# Design review: a minibinder for an Iridoviridae NUDIX family protein

The surface this binder covers is a β-strand near the target's N-terminus, the loops at either end of it, and a neighbouring helical patch bearing aliphatic side chains. The target is a NUDIX family protein from Iridoviridae, and the sequence given may be a single domain of it.

Target sequence: MALCKCCTFYTWNYIKSNEWVGFSEERRMKAGGIILHNGKILIVQTREKKWGFPKGGIETSENVIKCAEREVLEETSLSLSFEDSNKIRISDVTFYVKYLNEDPPDLNLGMIKNPGNDCTGIGWIRLGCLKKMVEKSNSHSDPVLNRSIRMFMKKYAYFF

Starting binder, 63 residues: MEKEIRKAIKILLELLEKNPDEKFSMILRGYDEEGNEVIYTIEVYRMGNITMVHIIIEVKKKQ

Computed backbone of the complex, before any changes:
Amino acid sequence: MALCKCCTFYTWNYIKSNEWVGFSEERRMKAGGIILHNGKILIVQTREKKWGFPKGGIETSENVIKCAEREVLEETSLSLSFEDSNKIRISDVTFYVKYLNEDPPDLNLGMIKNPGNDCTGIGWIRLGCLKKMVEKSNSHSDPVLNRSIRMFMKKYAYFF
Amino acid sequence: MEKEIRKAIKILLELLEKNPDEKFSMILRGYDEEGNEVIYTIEVYRMGNITMVHIIIEVKKKQ
């Protein structure tokens, strides 16, 4: 975990289930959310590895917006509407960008018990701290931050 | 069980605030829907200037 002087992060071990196979086999586009509040941005950890934005594959019976809303709810417990949100596309993921005007509820730790969810960490990080982390990344891959978050900070965060 | 975990975290974070150089932990036990015992070990600590809340989850499957 890269140092961030103002942040509290929650992490847990990955619980692999032999019955959890359906989502990784789909070749669908993905959707997710970039959620900002009070100068901070919400990030999640996947399978105890890299940190990025909540996202996942679009299911057969849902559109891009509903997928983004569902994935954010599943990974962060935030029930948000993206109907009037700006969107950006990074690689195969459509991200909706939303600023929260009110304090969000406590992060939902119930995700710890969801074996179909590979999220293993969650936290709010200050944009300034995240910018510094991205600036110190000097390779095509970073051990802490995934590509989507690095691309967002380099190309889009200036406008948000 | 989530409520008990949140309550434990609050207690541990208050302890950490009073003694920030120490690591605090608590163990909670419960059961999942299949009757397996689930053990939660909650650890709170500082890593540099950030606060970490780490939850170790162990499922004791019935034999």

All structures and effects described here are computed predictions, and none has been checked by experiment.

At the start, the binder's third strand pairs with the target strand, through backbone hydrogen bonds from binder Thr51, Val53 and Ile55 to target Cys7, Phe9 and Thr11. The binder's first helix lies against target Tyr10, Leu107 and Leu109. Each mutant is made from, and compared with, the best design so far, called the reference.

1. If Ile57Arg is introduced into the starting binder, binding is predicted to improve. On the third strand, Ile57 rests against target Ile15 and Ile112. Arginine keeps the backbone hydrogen bond to target Asn13 and the contact with target Ile112, but exchanges target Ile15 for Lys113, which binder Tyr40 stops packing against. Its long aliphatic stem and polar tip may suit this partly hydrophobic, partly charged spot. Elsewhere, binder Leu16, Glu17 and Arg46 settle against target Leu3. This mutant becomes the reference.

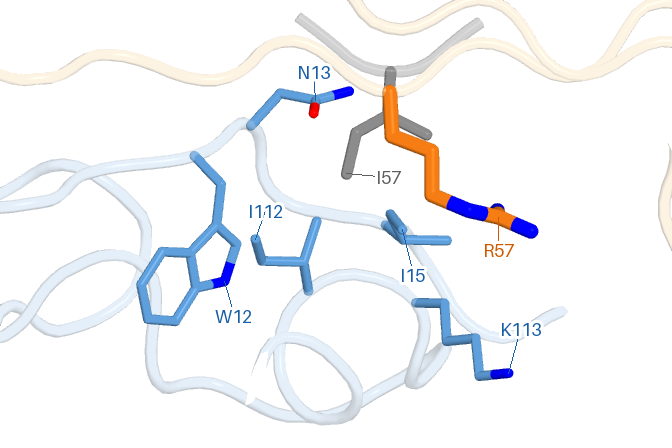
Ile57Arg, with the old side chain in gray, the new one in orange, and target Trp12, Asn13, Ile15, Ile112 and Lys113 in blue. Throughout, dashed lines are the polar contacts of just the one model drawn; a bond that most other predictions lack is treated as absent in the text.

2. One would expect Arg6Asn/Leu13Met/Glu17Asp/Val53Tyr to bind much more weakly than the reference. Beforehand, Arg6 hydrogen-bonds to the backbone of target Leu107, Leu13 and Glu17 sit by target Leu3, and Val53 lies on target Tyr10 in the middle of the paired strand. The mutant cannot be placed reliably on the target. Tyrosine may crowd the pairing, or asparagine may be too short to replace Arg6, but these effects cannot be separated.

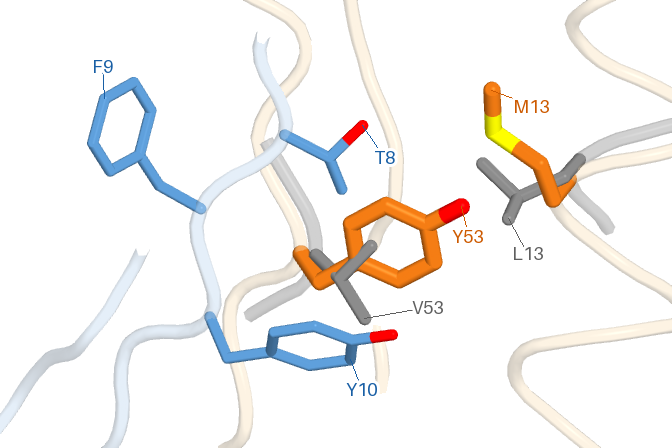
Val53Tyr and Leu13Met, shown with target Thr8, Phe9 and Tyr10.

3. Mutant Tyr40Gln/Ile55Leu, modelled against the target, shows a large loss in affinity. Tyr40, on the second strand, only grazes target Ile112, and glutamine makes no lasting contact. Leu55 preserves the backbone pairing, but its side chain leans on target Trp12 instead of Ile112. Binder Leu16, Glu17 and Arg46 also release target Leu3. The β-branched isoleucine may fit the strand better, though losing Tyr40 could contribute.

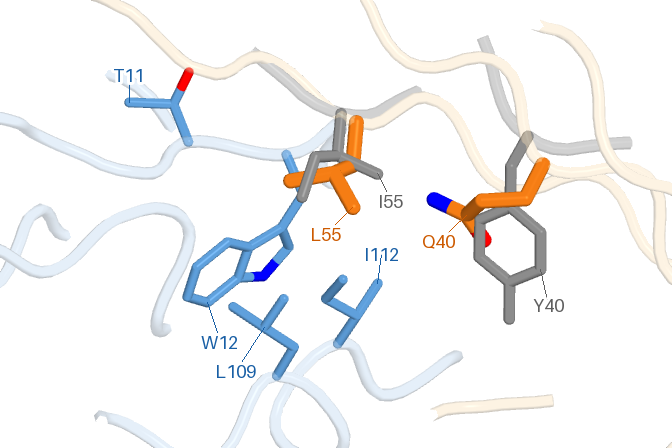
Ile55Leu and Tyr40Gln, shown with target Thr11, Trp12, Leu109 and Ile112.

4. If Glu2Arg/Glu17Gln/Ile55His/Arg57Gln is introduced, binding is predicted to weaken sharply. The original residues span the interface: Glu2 meets target Leu109, Glu17 meets target Leu3, and Ile55 and Arg57 share target Ile112. No dependable complex emerges for the mutant. A polar histidine facing an aliphatic patch is one plausible cause among several.

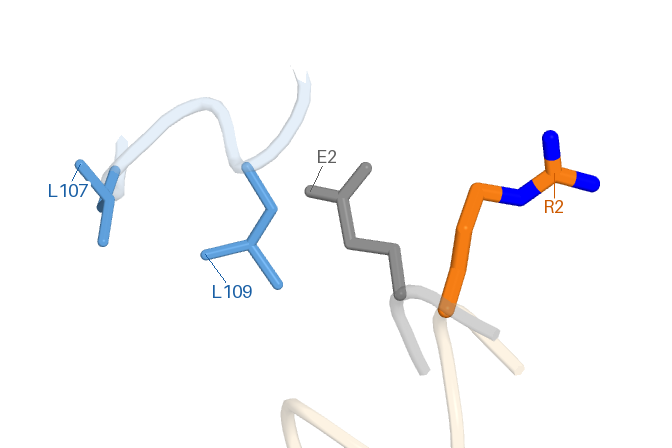
Glu2Arg near target Leu107 and Leu109, with the mutant laid onto the reference pose.

5. Ile5Val/Arg6Lys/Ile55Trp/Ile56Gln would be expected to bind far less tightly than the reference. There, Ile5 and Arg6 hold the helix to target Leu109 and Leu107, Ile55 contacts target Ile112, and Ile56 brushes target Asn13. The mutant's position is too uncertain to assign new contacts. Tryptophan may be too bulky for the space Ile55 fills, although it is not tested alone.

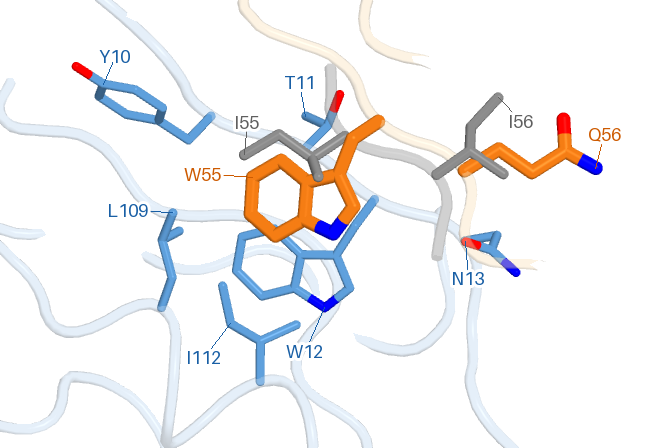
Ile55Trp and Ile56Gln, shown with target Tyr10 through Asn13, Leu109 and Ile112.

6. For Glu17Leu, the computed result is a large loss in affinity. Glu17, on the first helix, lies against target Leu3, and the leucine mutant finds no convincing binding mode. That contact does not explain the result, since leucine would seem a natural partner for another leucine.

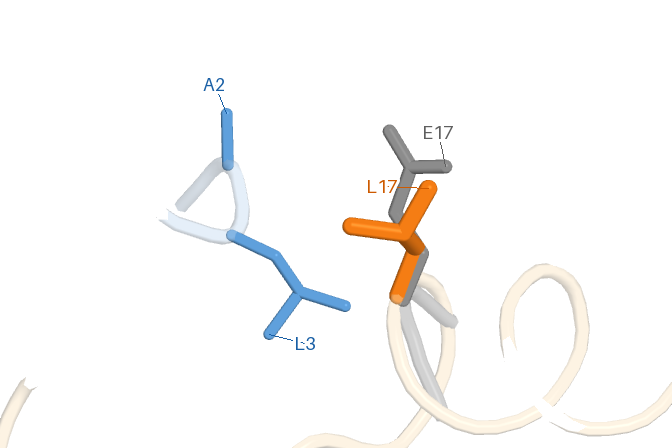
Glu17Leu near target Ala2 and Leu3, superimposed on the reference pose.

7. With Lys3Glu/Asn49Phe in the binder, predicted binding improves. Helix position 3 makes no consistent target contact as either residue. In the loop before the third strand, Asn49 only skims target Cys7, whereas phenylalanine nestles against target Cys129, Lys132 and Met133. Their sulfur-containing side chains and lysine methylenes suit an aromatic ring, making this the likelier source of the gain. Binder Glu17 also gains a salt bridge to target Lys5, binder Arg46 a hydrogen bond to the backbone of target Cys4, and binder Met47 a contact with target Asp142. Both substitutions are carried forward.

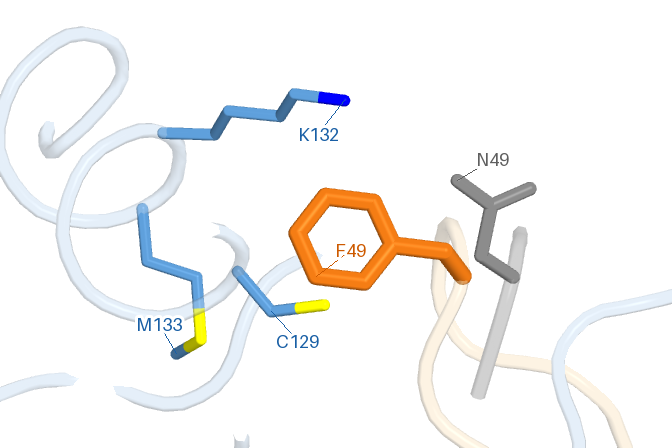
Asn49Phe, shown with target Cys129, Lys132 and Met133.

8. One would expect His54Lys/Arg57Lys to bind much more weakly than this new reference. His54 hydrogen-bonds to both the backbone and side chain of target Thr11 and lies against target Trp12; lysine keeps only a faint touch on that threonine. Lys57 retains target Asn13 and Ile112 but loses target Lys113. Binder Met47 and Ile50 shed contacts too. Losing the histidine's combined ring packing and hydrogen bonding looks like the greater cost, but neither substitution is isolated.

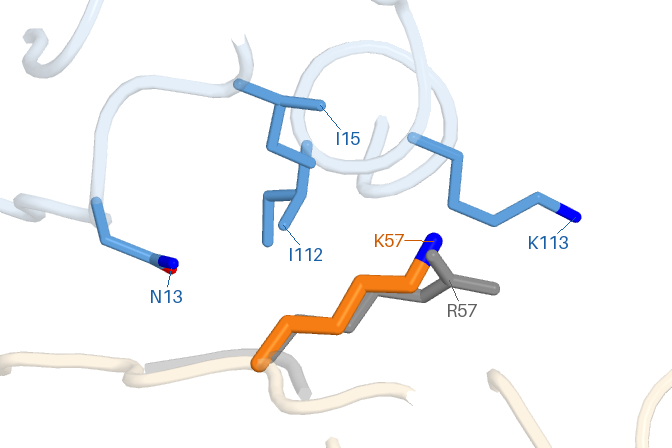
Arg57Lys, shown with target Asn13, Ile15, Ile112 and Lys113.

9. Mutant Ile5Leu/Glu17Gln gives a loss in predicted affinity. Leucine covers target Leu109 as isoleucine does. Neutral glutamine, however, cannot keep the salt bridge to target Lys5 and leaves the interface, which suggests that the missing charge is responsible.

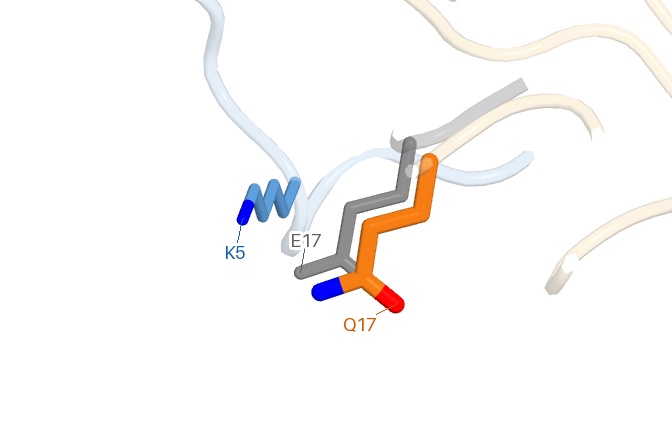
Glu17Gln, shown with target Lys5.

10. If Phe49Asn/Ile56Tyr is introduced, binding is expected to weaken. Asn49 gives up target Cys129, Lys132 and Met133 for marginal contact with target Lys5 through Cys7, and binder Arg46 and Met47 lose interactions as well. Tyr56 adds packing against target Asn13, evidently without compensating. This reversal supports a role for Phe49, though the tyrosine could carry its own penalty.

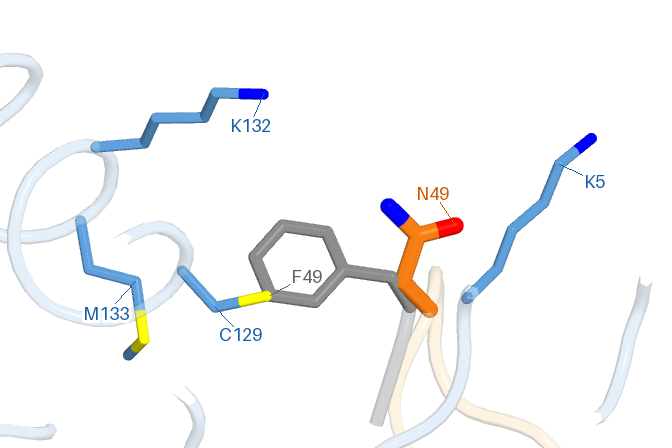
Phe49Asn, shown with target Lys5, Cys129, Lys132 and Met133.

11. Compared with the reference, Val53Ile is expected to bind far more weakly. Val53 pairs with the backbone of target Phe9 and Thr11 while its side chain meets target Tyr10. With isoleucine, no trustworthy bound arrangement is found. Both residues are hydrophobic and β-branched, so the likely lesson is that this site has no room for an extra carbon.

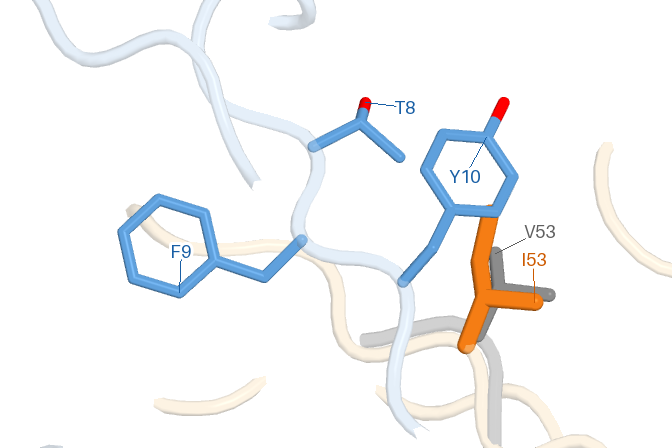
Val53Ile beside target Thr8, Phe9 and Tyr10, overlaid on the reference pose.

12. Mutant Ile5His/His54Phe shows a steep loss in modelled affinity. Ile5 normally covers target Leu109, and His54 engages target Thr11 and Trp12; where the replacements sit is unresolved. Histidine brings polarity to a hydrophobic contact, while phenylalanine keeps a ring but cannot make side-chain hydrogen bonds. Either could account for the drop.

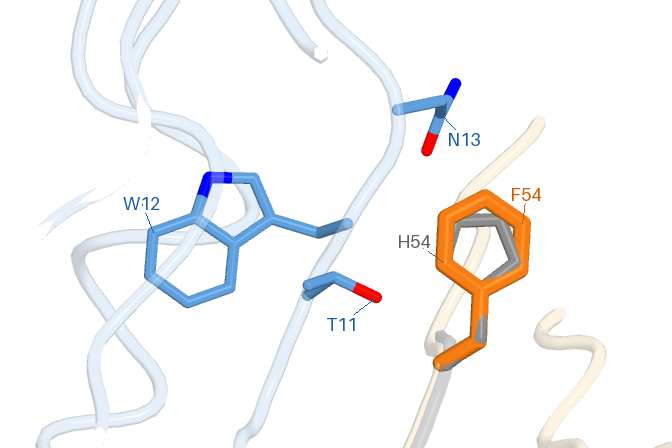
His54Phe beside target Thr11, Trp12 and Asn13, laid onto the reference pose.

13. If the binder takes on Asn19Asp/Met47Pro/Ile56Asp/Arg57Ile, predicted binding weakens greatly. Loop position 19 stays off the interface, and position 56 still only brushes target Asn13. Pro47 abandons target Ser141, Asp142 and Pro143, while Ile57 trades target Lys113 back for Ile15. The salt bridge from binder Glu17 disappears, as does the contact of binder Ile50 with target Met133. Proline, lacking a backbone NH, may distort the second strand, though the blame cannot be apportioned.

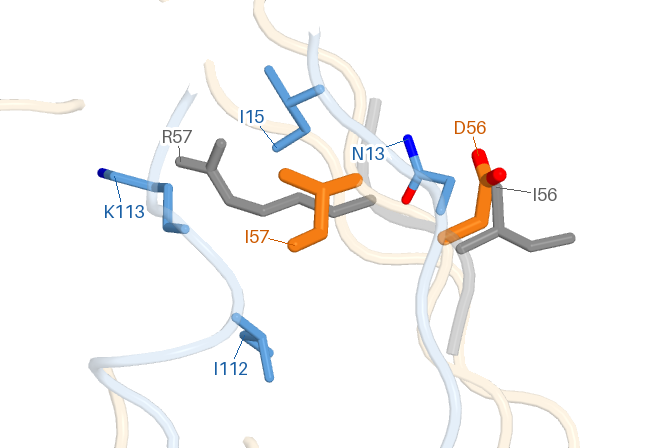
Arg57Ile and Ile56Asp, shown with target Asn13, Ile15, Ile112 and Lys113.

14. One would expect Ile9Asp to bind more weakly than the reference. Ile9 reaches from the first helix to target Tyr10. Aspartate still touches that tyrosine and adds a hydrogen bond to it, but binder Arg46 loses its bond to target Cys4 and binder Ile50 leaves target Cys7. The new hydrogen bond probably fails to repay the cost of partly burying a charge.

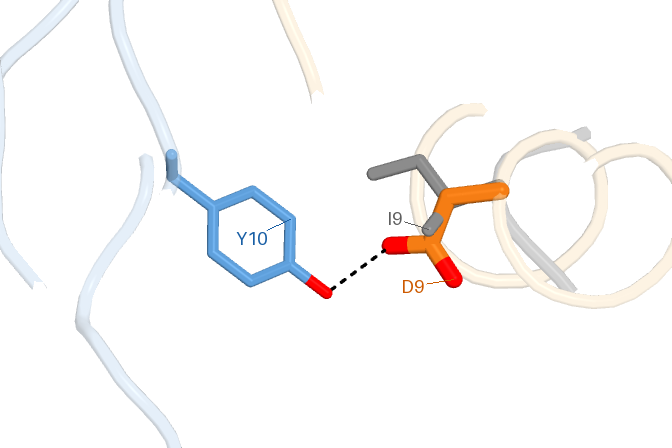
Ile9Asp, shown with target Tyr10.

15. For Arg6Leu, the prediction is a large loss in affinity. Arg6 hydrogen-bonds to the backbone of target Leu107 and lies along target Leu109, and without it the binder has no well-defined placement. Leucine could supply hydrophobic contact but has no side-chain donor, suggesting that the hydrogen bond helps anchor the helix.

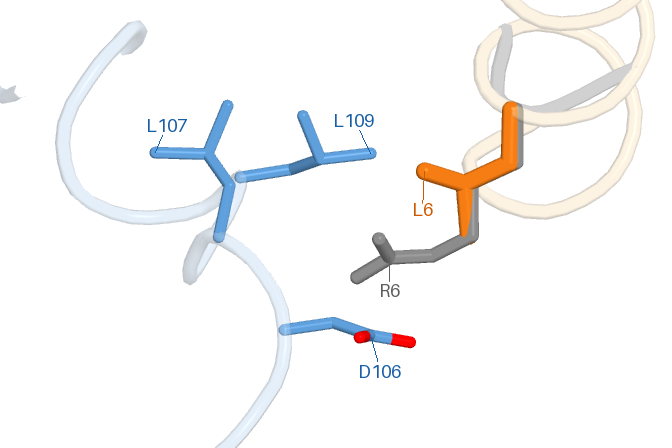
Arg6Leu near target Asp106, Leu107 and Leu109, superimposed on the reference pose.

16. If Ile5Leu/Leu16His/Met47Ser/Ile56Thr is introduced, binding is predicted to improve. The local contacts hardly explain why: Leu5 stays on target Leu109, His16 just reaches target Leu3, Ser47 largely withdraws from target Asp142 and Pro143, and Thr56 grazes target Asn13. The benefit may come from rearrangement nearby. Binder Phe49 gains backbone pairing with target Cys4 and contact with target Met1, and binder Arg46 moves its hydrogen bond to the backbone of that methionine. Binder Glu17 loses its salt bridge and binder Ile50 its contact with target Cys7, so neither interaction appears indispensable. All four substitutions enter the reference.

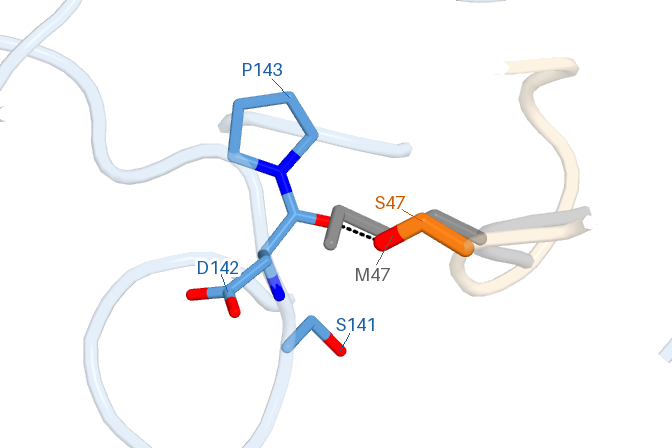
Met47Ser, shown with target Ser141, Asp142 and Pro143.

17. Arg46Met/His54Asn would be expected to bind much less tightly than the updated reference. Met46 keeps target Leu3 but cannot hydrogen-bond to target Met1 as arginine does. Asn54 bonds to target Thr11 and Asn13, yet lacks the ring's packing against target Thr11 and Trp12. Binder Thr56 picks up target Asn13 and Ile15, while binder Arg57 loses its backbone bond to that asparagine. The new polar contacts apparently cannot replace what the two substitutions remove.

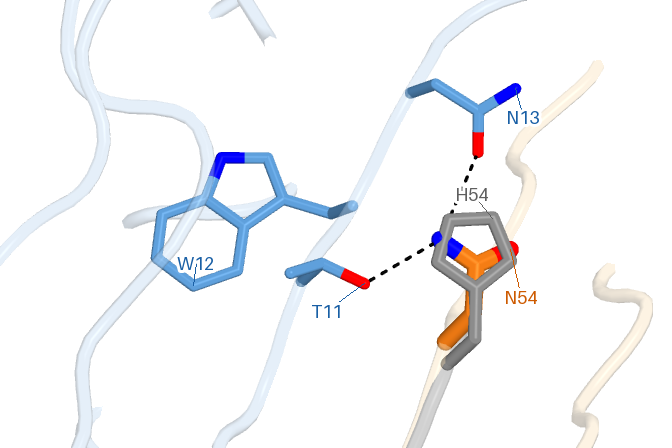
His54Asn, shown with target Thr11, Trp12 and Asn13.

18. Mutant Arg6Ser/Ser47Pro/Phe49Met/Arg57Leu, modelled against the target, gives a large loss in affinity. Ser6 lacks the bond to target Leu107, and Pro47 leaves the interface. Met49 contacts target Leu3, giving up target Met1, Cys4 and the patch around target Met133. Leu57 keeps the arginine's partners and adds target Ile15. Elsewhere, binder Glu2, Pro20 and Arg46 lose interactions while binder Ile9 and Met52 gain some. Loosening both the helix and the loop plausibly explains the decline.

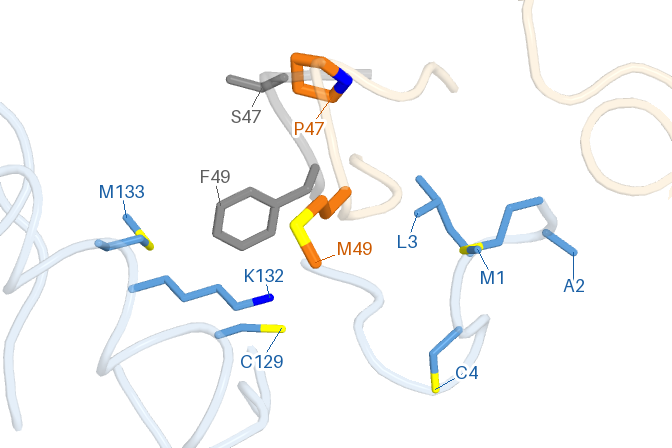
Phe49Met and Ser47Pro, shown with target Met1 through Cys4, Cys129, Lys132 and Met133.

The best design overall is mutant 16, which differs from the start by Lys3Glu/Ile5Leu/Leu16His/Met47Ser/Asn49Phe/Ile56Thr/Ile57Arg. It is predicted to bind far better than the starting binder, and its interface is modelled with confidence.

Final sequence: MEEELRKAIKILLELHEKNPDEKFSMILRGYDEEGNEVIYTIEVYRSGFITMVHITREVKKKQ

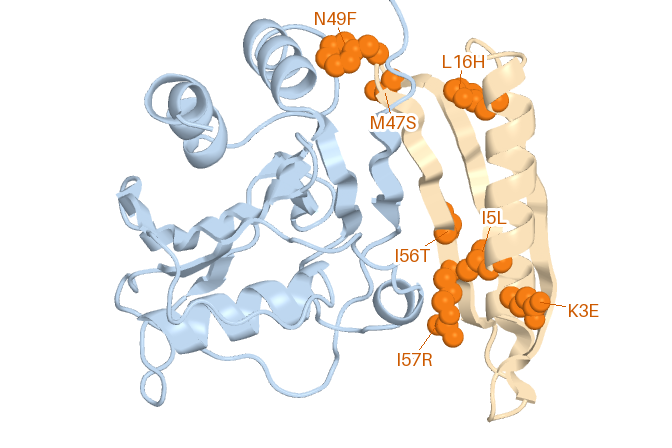
The final complex, with the target in pale blue, the binder in pale orange, and side chains that differ from the start as orange spheres.

For this target, the predictions favor a binder strand, here positions 51 to 57, that pairs along target Cys7 to Asn13. Binder position 53 calls for valine against target Tyr10. On the less direct evidence of combined substitutions, position 54 prefers histidine, which both packs and hydrogen-bonds, and position 55 prefers isoleucine facing target Ile112. Binder Ile50 and Met52 cover target Phe9 but are never varied. At the strand's ends, the favored binder residues are arginine at 57 and phenylalanine at 49, the latter against target Cys129, Lys132 and Met133, with binder Arg46 reaching the target's N-terminal backbone.

On the binder's helix, the predictions favor isoleucine or leucine at 5 for target Leu109, arginine at 6 for the backbone of target Leu107, and isoleucine over aspartate at 9. Binder Glu17 is best retained, although its contacts do not fully explain why. The clearest things to avoid are extra bulk at binder position 53, a negative charge at 9, and leucine at 6 or 17. Proline at 47 and replacements at 54 or 55 are also suspect, since they appear only in mutants predicted to bind far more weakly.